The target is microtubule associated protein 1 light chain 3 gamma.

Target sequence: MQPLQTYQVVRPFKQRKSFATRVEEVASIRGKFPTKIPVIVERYQREKYLPLLDKTKFLVPQELTMTQFITIIRSRMALSNTQAFYLLVNNRSLASMSLTLAEVYRNYKDEDGFLYMTYASQEMFGGFLTIGNCKECLLKT

Starting minibinder sequence: MSDEEILRRAIRRARRLKREGNIEAAMELLDAVWYYFKRNGSSEEIQSKSLEALVYFNPNEDDQ

Nothing here has been tested in an assay: the structures and all effects on binding are a model's predictions.

## Mutant 1: V55A

Problem: The starting design is the first parent. Its V55, in helix 3, rests against the target's F58 and I72. What does V55A do?

Solution: The mutant is predicted to bind more weakly, so valine stays. Alanine loses the target's I72 and only grazes F58, L59 and V60. A lone methyl group is probably too small to fill this hydrophobic site.

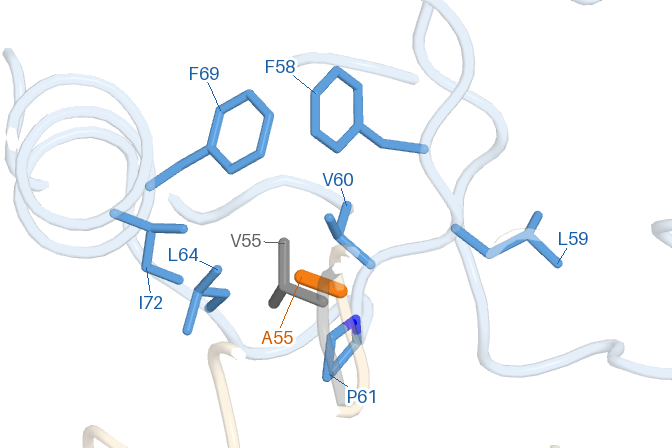
V55A, with the old side chain in gray, the new one in orange, and target residues including F58, L59, V60 and I72 in blue. These views use one predicted model apiece and draw its polar contacts as dashes; only those that persist from model to model count as bonds in the text.

## Mutant 2: Y35R

Problem: The binder's Y35, in helix 2, hydrogen bonds to the target's E63. How does Y35R compare?

Solution: Predicted binding is improved, and this mutant becomes the parent. Arginine forms a salt bridge with the target's E63, as the binder's K38 now does too. The binder's L54 also gains contact with the target's K36 and P61. Charge pairing likely outweighs the cost of placing arginine near the positive K36.

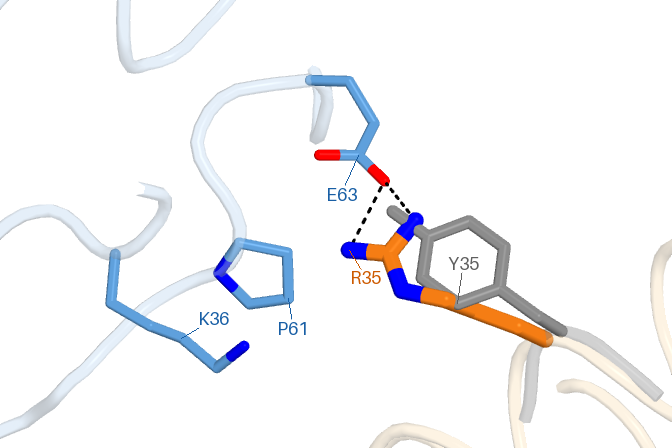
Y35R beside the target's K36, P61 and E63.

## Mutant 3: L51F

Problem: In helix 3, the binder's L51 lies against the target's L64 and I72. What follows from L51F?

Solution: This mutant is predicted to bind far more weakly and is dropped. Phenylalanine meets the same residues, while the binder's K38 loses its salt bridge and its F57 loses a backbone hydrogen bond to the target's K55. The rigid ring may be too bulky here, though the contacts alone do not explain so large a drop.

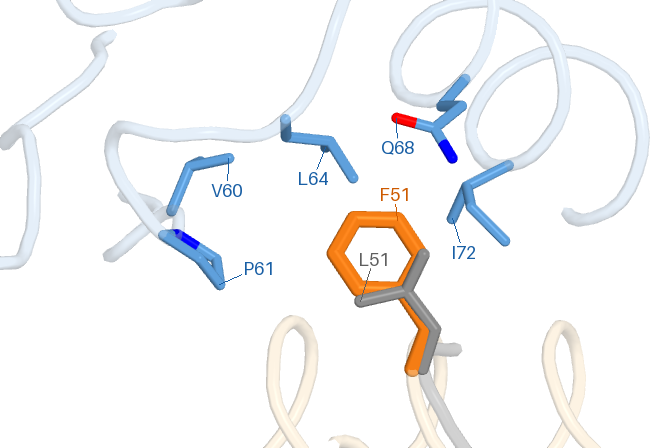
L51F among the target's P61, L64, Q68 and I72.

## Mutant 4: R35L, L51M, E52Q, D63N

Problem: The binder's R35 and D63 pair with the target's E63 and K57, respectively, while its L51 and E52 both touch the target's I72. What happens with R35L, L51M, E52Q and D63N?

Solution: Predicted binding is sharply reduced, and the parent stands. The binder's M51 adds the target's Q68, and its Q52 hydrogen bonds to the target's S75, but the salt bridges at binder positions 35, 38 and 63 vanish. Lost charge pairing is a plausible cause, although no change is isolated.

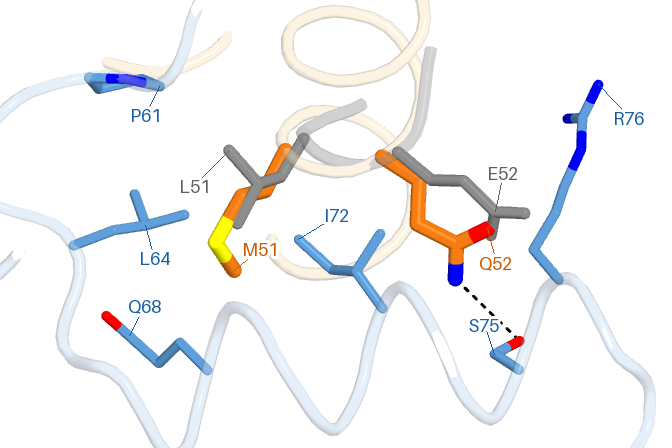
L51M and E52Q near the target's L64, Q68, I72 and S75.

## Mutant 5: E24L, D31M, K38T, E52D

Problem: In helix 2, the binder's E24 touches the target's K32 and F33, while its D31 and K38 pair with the target's K36 and E63. Its E52 lies on the target's I72. How do E24L, D31M, K38T and E52D fare?

Solution: The mutant is inferior by the score and is set aside. The binder's D52 gains a salt bridge to the target's R76, but its L24 keeps only F33 and its T38 leaves the interface. Its M31 touches the target's K36 and P61 without offering a countercharge, which may contribute to the loss.

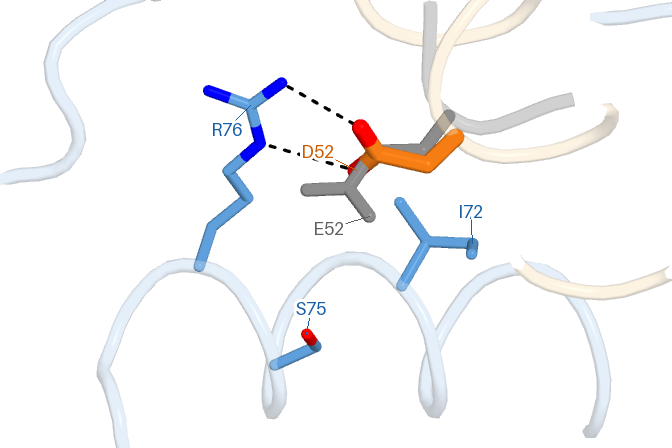
E52D beside the target's I72, S75 and R76.

## Mutant 6: L54I

Problem: The binder's L54, in helix 3, contacts the target's K36 and P61. Does the isomer swap L54I matter?

Solution: Predicted binding is reduced, so leucine remains. Isoleucine keeps the target's P61 but not K36. It branches closer to the backbone, which may suit both the helix and this surface less well.

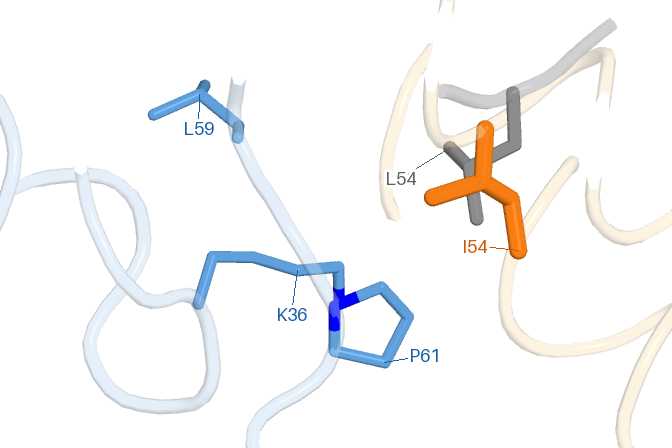
L54I with the target's K36, L59 and P61.

## Mutant 7: E52L, Y56W, N58Q, D63M

Problem: The binder's Y56, at the end of helix 3, sits among the target's K55, F58, I72 and R76. Its E52 touches the target's I72, its N58 brushes K55, and its D63 pairs with K57. What comes of E52L, Y56W, N58Q and D63M?

Solution: Predicted binding is essentially unchanged, and the parent is kept. Tryptophan gives up the target's I72, reaches L53 and I73, and hydrogen bonds to D54. The binder's L52 still touches I72, Q58 remains marginal, and M63 loses the salt bridge. The site seems to have room for a larger ring, though gains and losses may be cancelling.

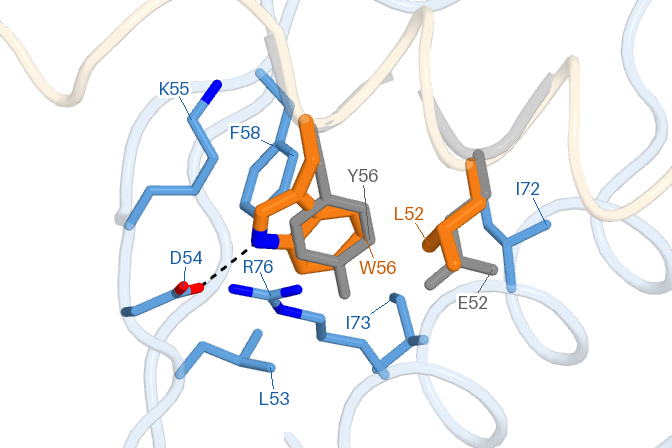
Y56W and E52L near the target's L53, D54, F58, I72 and I73.

## Mutant 8: E52D, V55M, F57L, D63E

Problem: The binder's E52 touches the target's I72, and its V55 touches both I72 and F58. In the binder's tail, F57 makes a backbone hydrogen bond to the target's K55, and D63 pairs with K57. What is the effect of E52D, V55M, F57L and D63E?

Solution: Weaker binding is predicted, so none is retained. Methionine reaches the target's F69 and aspartate pairs with R76, but both tail interactions disappear and the binder's Y56 loses the target's I72. The longer methionine may displace its neighbor, though the blame cannot be assigned.

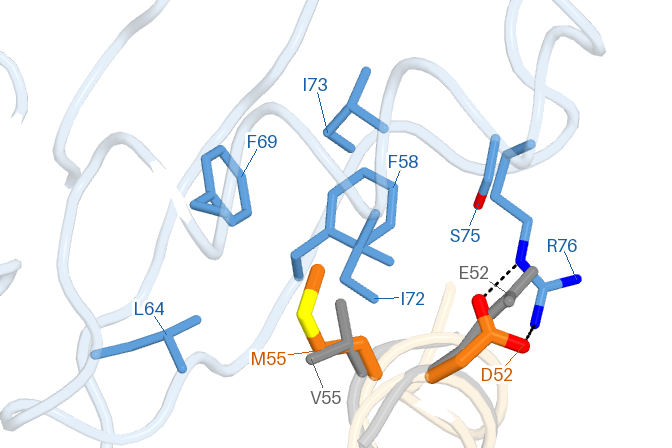
V55M and E52D by the target's F58, F69, I72 and R76.

## Mutant 9: E24W

Problem: The binder's E24 leans on the target's K32 and F33. How does E24W perform?

Solution: By the score it is inferior, and glutamate stays. Tryptophan touches the same pair, while the binder's L54 loses the target's K36 and P61. The large ring may shift the binder slightly, but the contacts give no firm explanation.

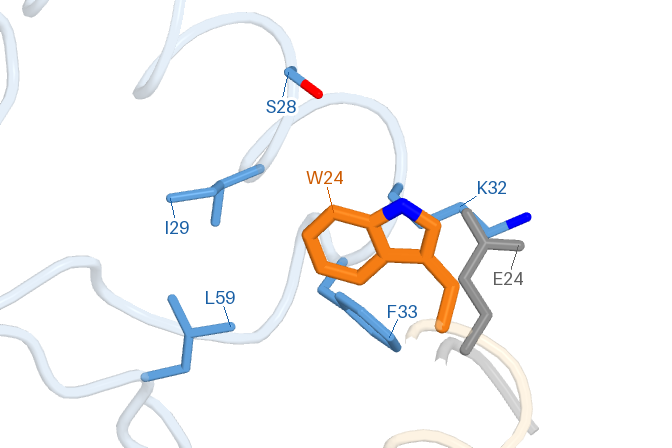
E24W next to the target's K32 and F33.

## Mutant 10: Q64D

Problem: The binder's last residue, Q64, makes no lasting contact with the target. What does Q64D do?

Solution: Predicted binding stays about the same, and the change is not adopted. Aspartate also stays clear of the target, so its charge presumably has nothing to pair with.

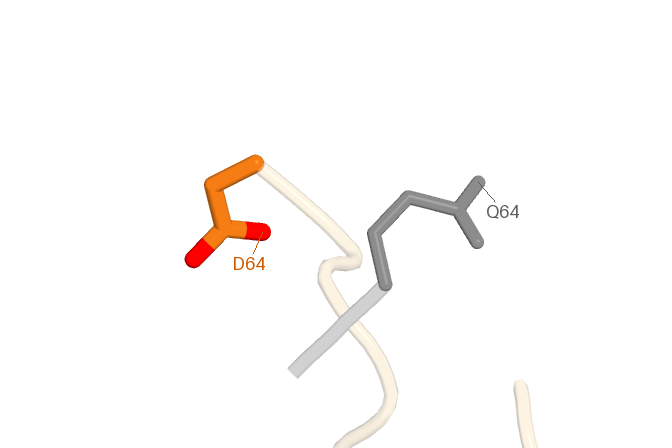
Q64D, with the old binder overlaid on the new pose and no target residue near enough to draw.

## Mutant 11: E24I

Problem: The parent still has E24 against the target's K32 and F33. What about E24I?

Solution: Predicted binding hardly moves, so the parent continues. Isoleucine keeps both contacts, suggesting that this position needs no charge and accepts a moderately sized side chain. The binder's K38 salt bridge and F57 backbone hydrogen bond disappear, so neither looks essential.

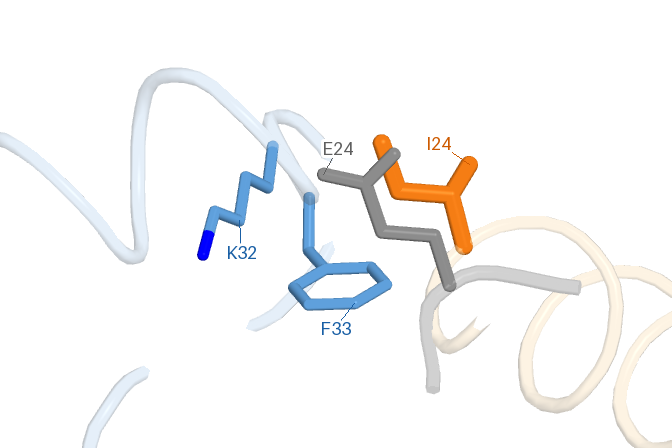
E24I against the target's K32 and F33.

## Mutant 12: E52D, L54F, F57I, D62P

Problem: The binder's E52 touches the target's I72, and its L54 touches K36 and P61. Its F57 backbone bonds to the target's K55, and its D62 skims K17 and K57. How do E52D, L54F, F57I and D62P fare?

Solution: The mutant is predicted to bind more weakly and is discarded. Phenylalanine keeps leucine's partners and aspartate pairs with the target's R76, but the binder's I57 and P62 lose touch. Binder positions 52, 55 and 56 all let go of the target's I72, which probably costs more than the salt bridge repays.

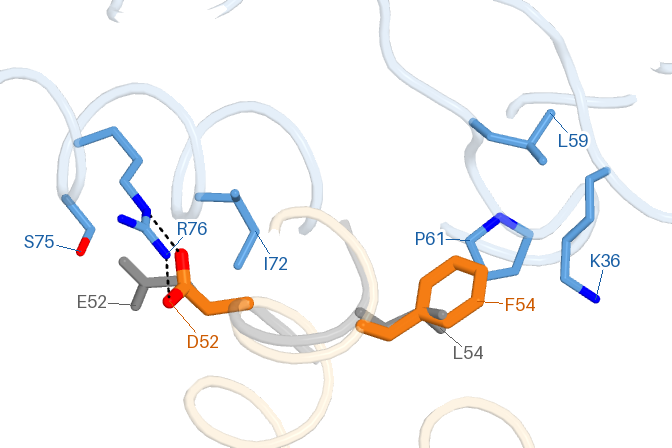
L54F and E52D with the target's K36, P61, I72 and R76.

## Mutant 13: K38L, L51M, F57W, N58R

Problem: The binder's K38 pairs with the target's E63, and its L51 rests on L64 and I72. Its F57 backbone bonds to the target's K55, which its N58 brushes. What results from K38L, L51M, F57W and N58R?

Solution: Predicted binding is greatly reduced, leaving the parent in place. The binder's L38 loses the salt bridge, M51 adds the target's Q68, and W57 keeps the backbone bond. Its R58 pairs with the target's D54 but approaches the positive R76. Repulsion or a poor methionine fit could contribute; neither is tested alone.

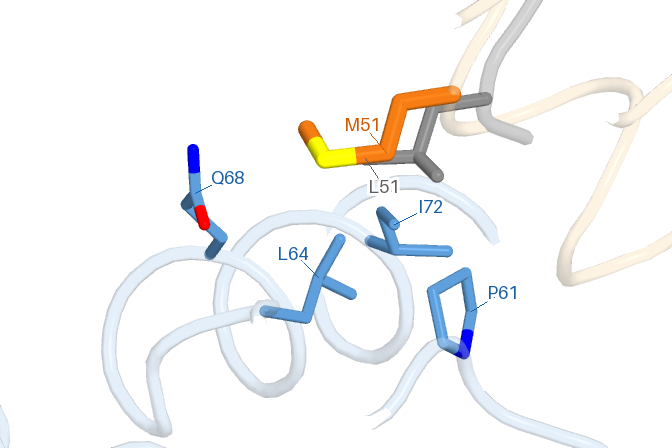
L51M among the target's P61, L64, Q68 and I72.

## Mutant 14: L51V

Problem: The binder's L51 spans the target's L64 and I72. What happens with the smaller side chain of L51V?

Solution: Predicted binding is about unchanged, and leucine is kept. Valine holds on to the target's L64 alone. Taken with L51F, this suggests that the site tolerates less bulk more readily than more.

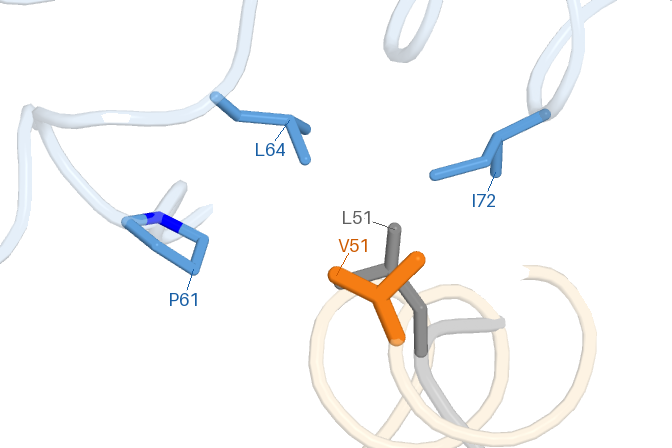
L51V near the target's P61, L64 and I72.

## Mutant 15: R35I, L51M, Y56F, F57V

Problem: The binder's R35 pairs with the target's E63, and its L51 touches L64 and I72. Its Y56 contacts the target's K55, F58, I72 and R76, and its F57 backbone bonds to K55. How do R35I, L51M, Y56F and F57V compare?

Solution: The combination is inferior by the score and goes no further. The binder's M51 and F56 keep the old contacts, and its N58 takes over the backbone bond from position 57. Its I35 no longer engages the target. That lost salt bridge is a likely contributor, given the result of Y35R.

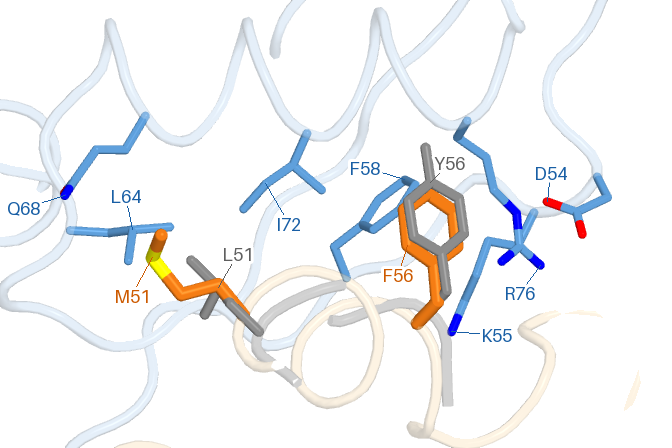
Y56F and L51M beside the target's K55, F58, L64, I72 and R76.

## Mutant 16: R35Y, L51P, E52N, Q64M

Problem: The binder's R35 pairs with the target's E63, its L51 and E52 share I72, and its Q64 is free. What do R35Y, L51P, E52N and Q64M do?

Solution: Far weaker binding is predicted, and the parent stays. The model cannot place this mutant reliably, so no new contacts can be read. Proline lacks a backbone NH and may disrupt helix 3, while R35Y undoes an earlier gain.

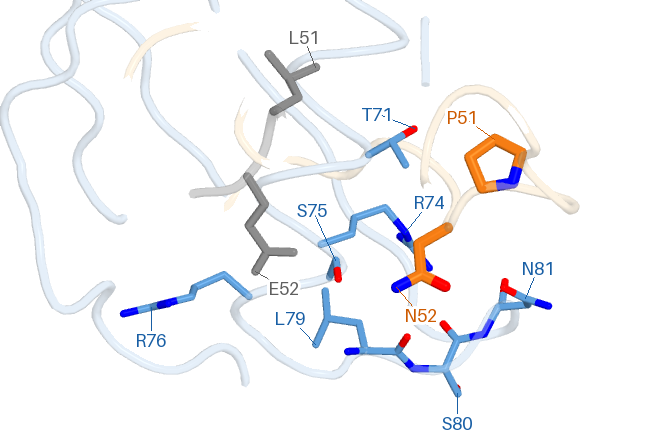
E52N and L51P, with the mutant overlaid on the parent's pose, near the target's T71, S75, R76 and L79.

## Mutant 17: V33T, K38I, S48K, Y56F

Problem: The binder's V33 and S48 make no persistent target contact. Its K38 pairs with the target's E63, and its Y56 touches K55, F58, I72 and R76. What is the outcome of V33T, K38I, S48K and Y56F?

Solution: The mutant is predicted to bind more tightly and becomes the parent. The binder's T33 and I38 lie off the interface, and its K48 grazes the target's T71, I72 and S75. Its F56 adds the target's L53 and I73, and its V55 gains a backbone hydrogen bond to the target's K55. Without the hydroxyl, the ring may settle deeper among hydrophobic residues. However, Y56F made no such additions in mutant 15, so it cannot take sole credit.

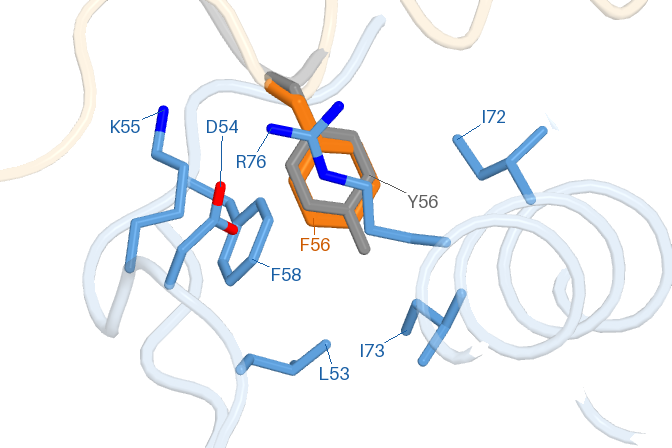
Y56F among the target's L53, K55, F58, I72, I73 and R76.

## Mutant 18: L54F, F56M, E61K, D63E

Problem: The binder's L54 now touches the target's P61, and its F56 lies among L53, K55, F58, I72, I73 and R76. Its E61 and D63 skim the target's K57 and R16, respectively. What follows from L54F, F56M, E61K and D63E?

Solution: Predicted binding is reduced, and the parent is retained. The binder's F54 adds the target's K36, but its M56 keeps only F58 and R76, and both changed tail residues lose contact. Losing the aromatic ring's broad surface is a likely cause, though it is not isolated.

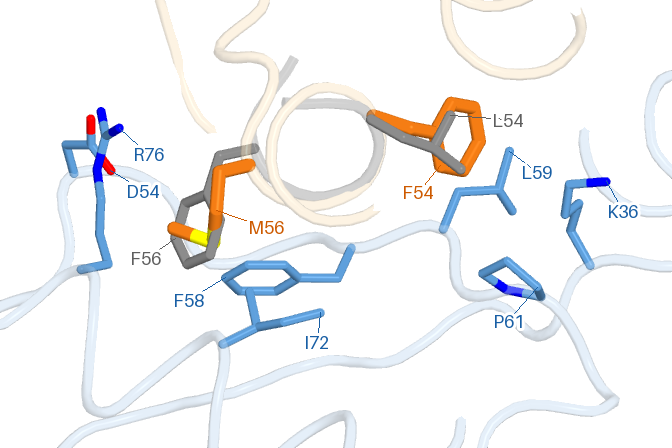
F56M and L54F with the target's K36, F58, P61 and R76.

## What the predictions favor

The best design is mutant 17, which carries V33T, Y35R, K38I, S48K and Y56F. It is far superior to the start by the score, and its interface is modelled with confidence.

Final sequence: MSDEEILRRAIRRARRLKREGNIEAAMELLDATWRYFIRNGSSEEIQKKSLEALVFFNPNEDDQ

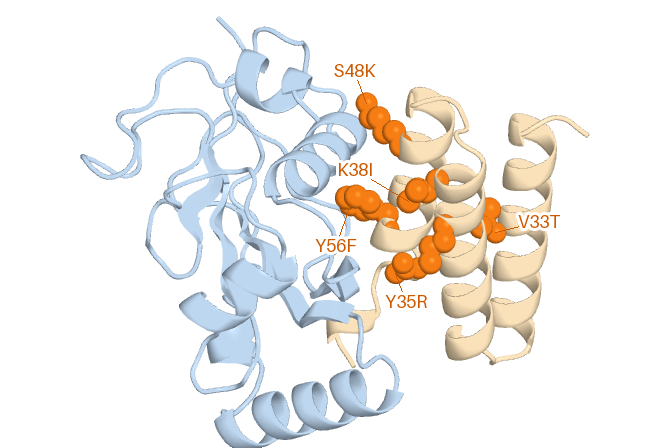
The final complex, with the target in pale blue, the binder in pale orange, and side chains that differ from the start as orange spheres.

The predictions favor a closely fitted hydrophobic face on the binder's helix 3: an aromatic ring at 56 and valine at 55 against the target's F58 and I72, leucine at 54 on P61, and leucine or valine at 51 on L64. The binder's M27 and W34, never varied, extend this face over the target's F33, L59, P61 and L64.

Around it, they favor complementary charges, most clearly the binder's R35 opposite the target's E63. The final design also pairs its D31 and E52 with the target's K36 and R76, though neither is tested alone. Binder positions 38 and 64 appear permissive.

The binder changes to avoid are a ring at 51, alanine at 55, isoleucine at 54 and tryptophan at 24. On the weaker evidence of combined changes, the predictions also disfavor methionine or proline at 51, aspartate at 52, phenylalanine at 54, and giving up either the charge at 35 or the ring at 56.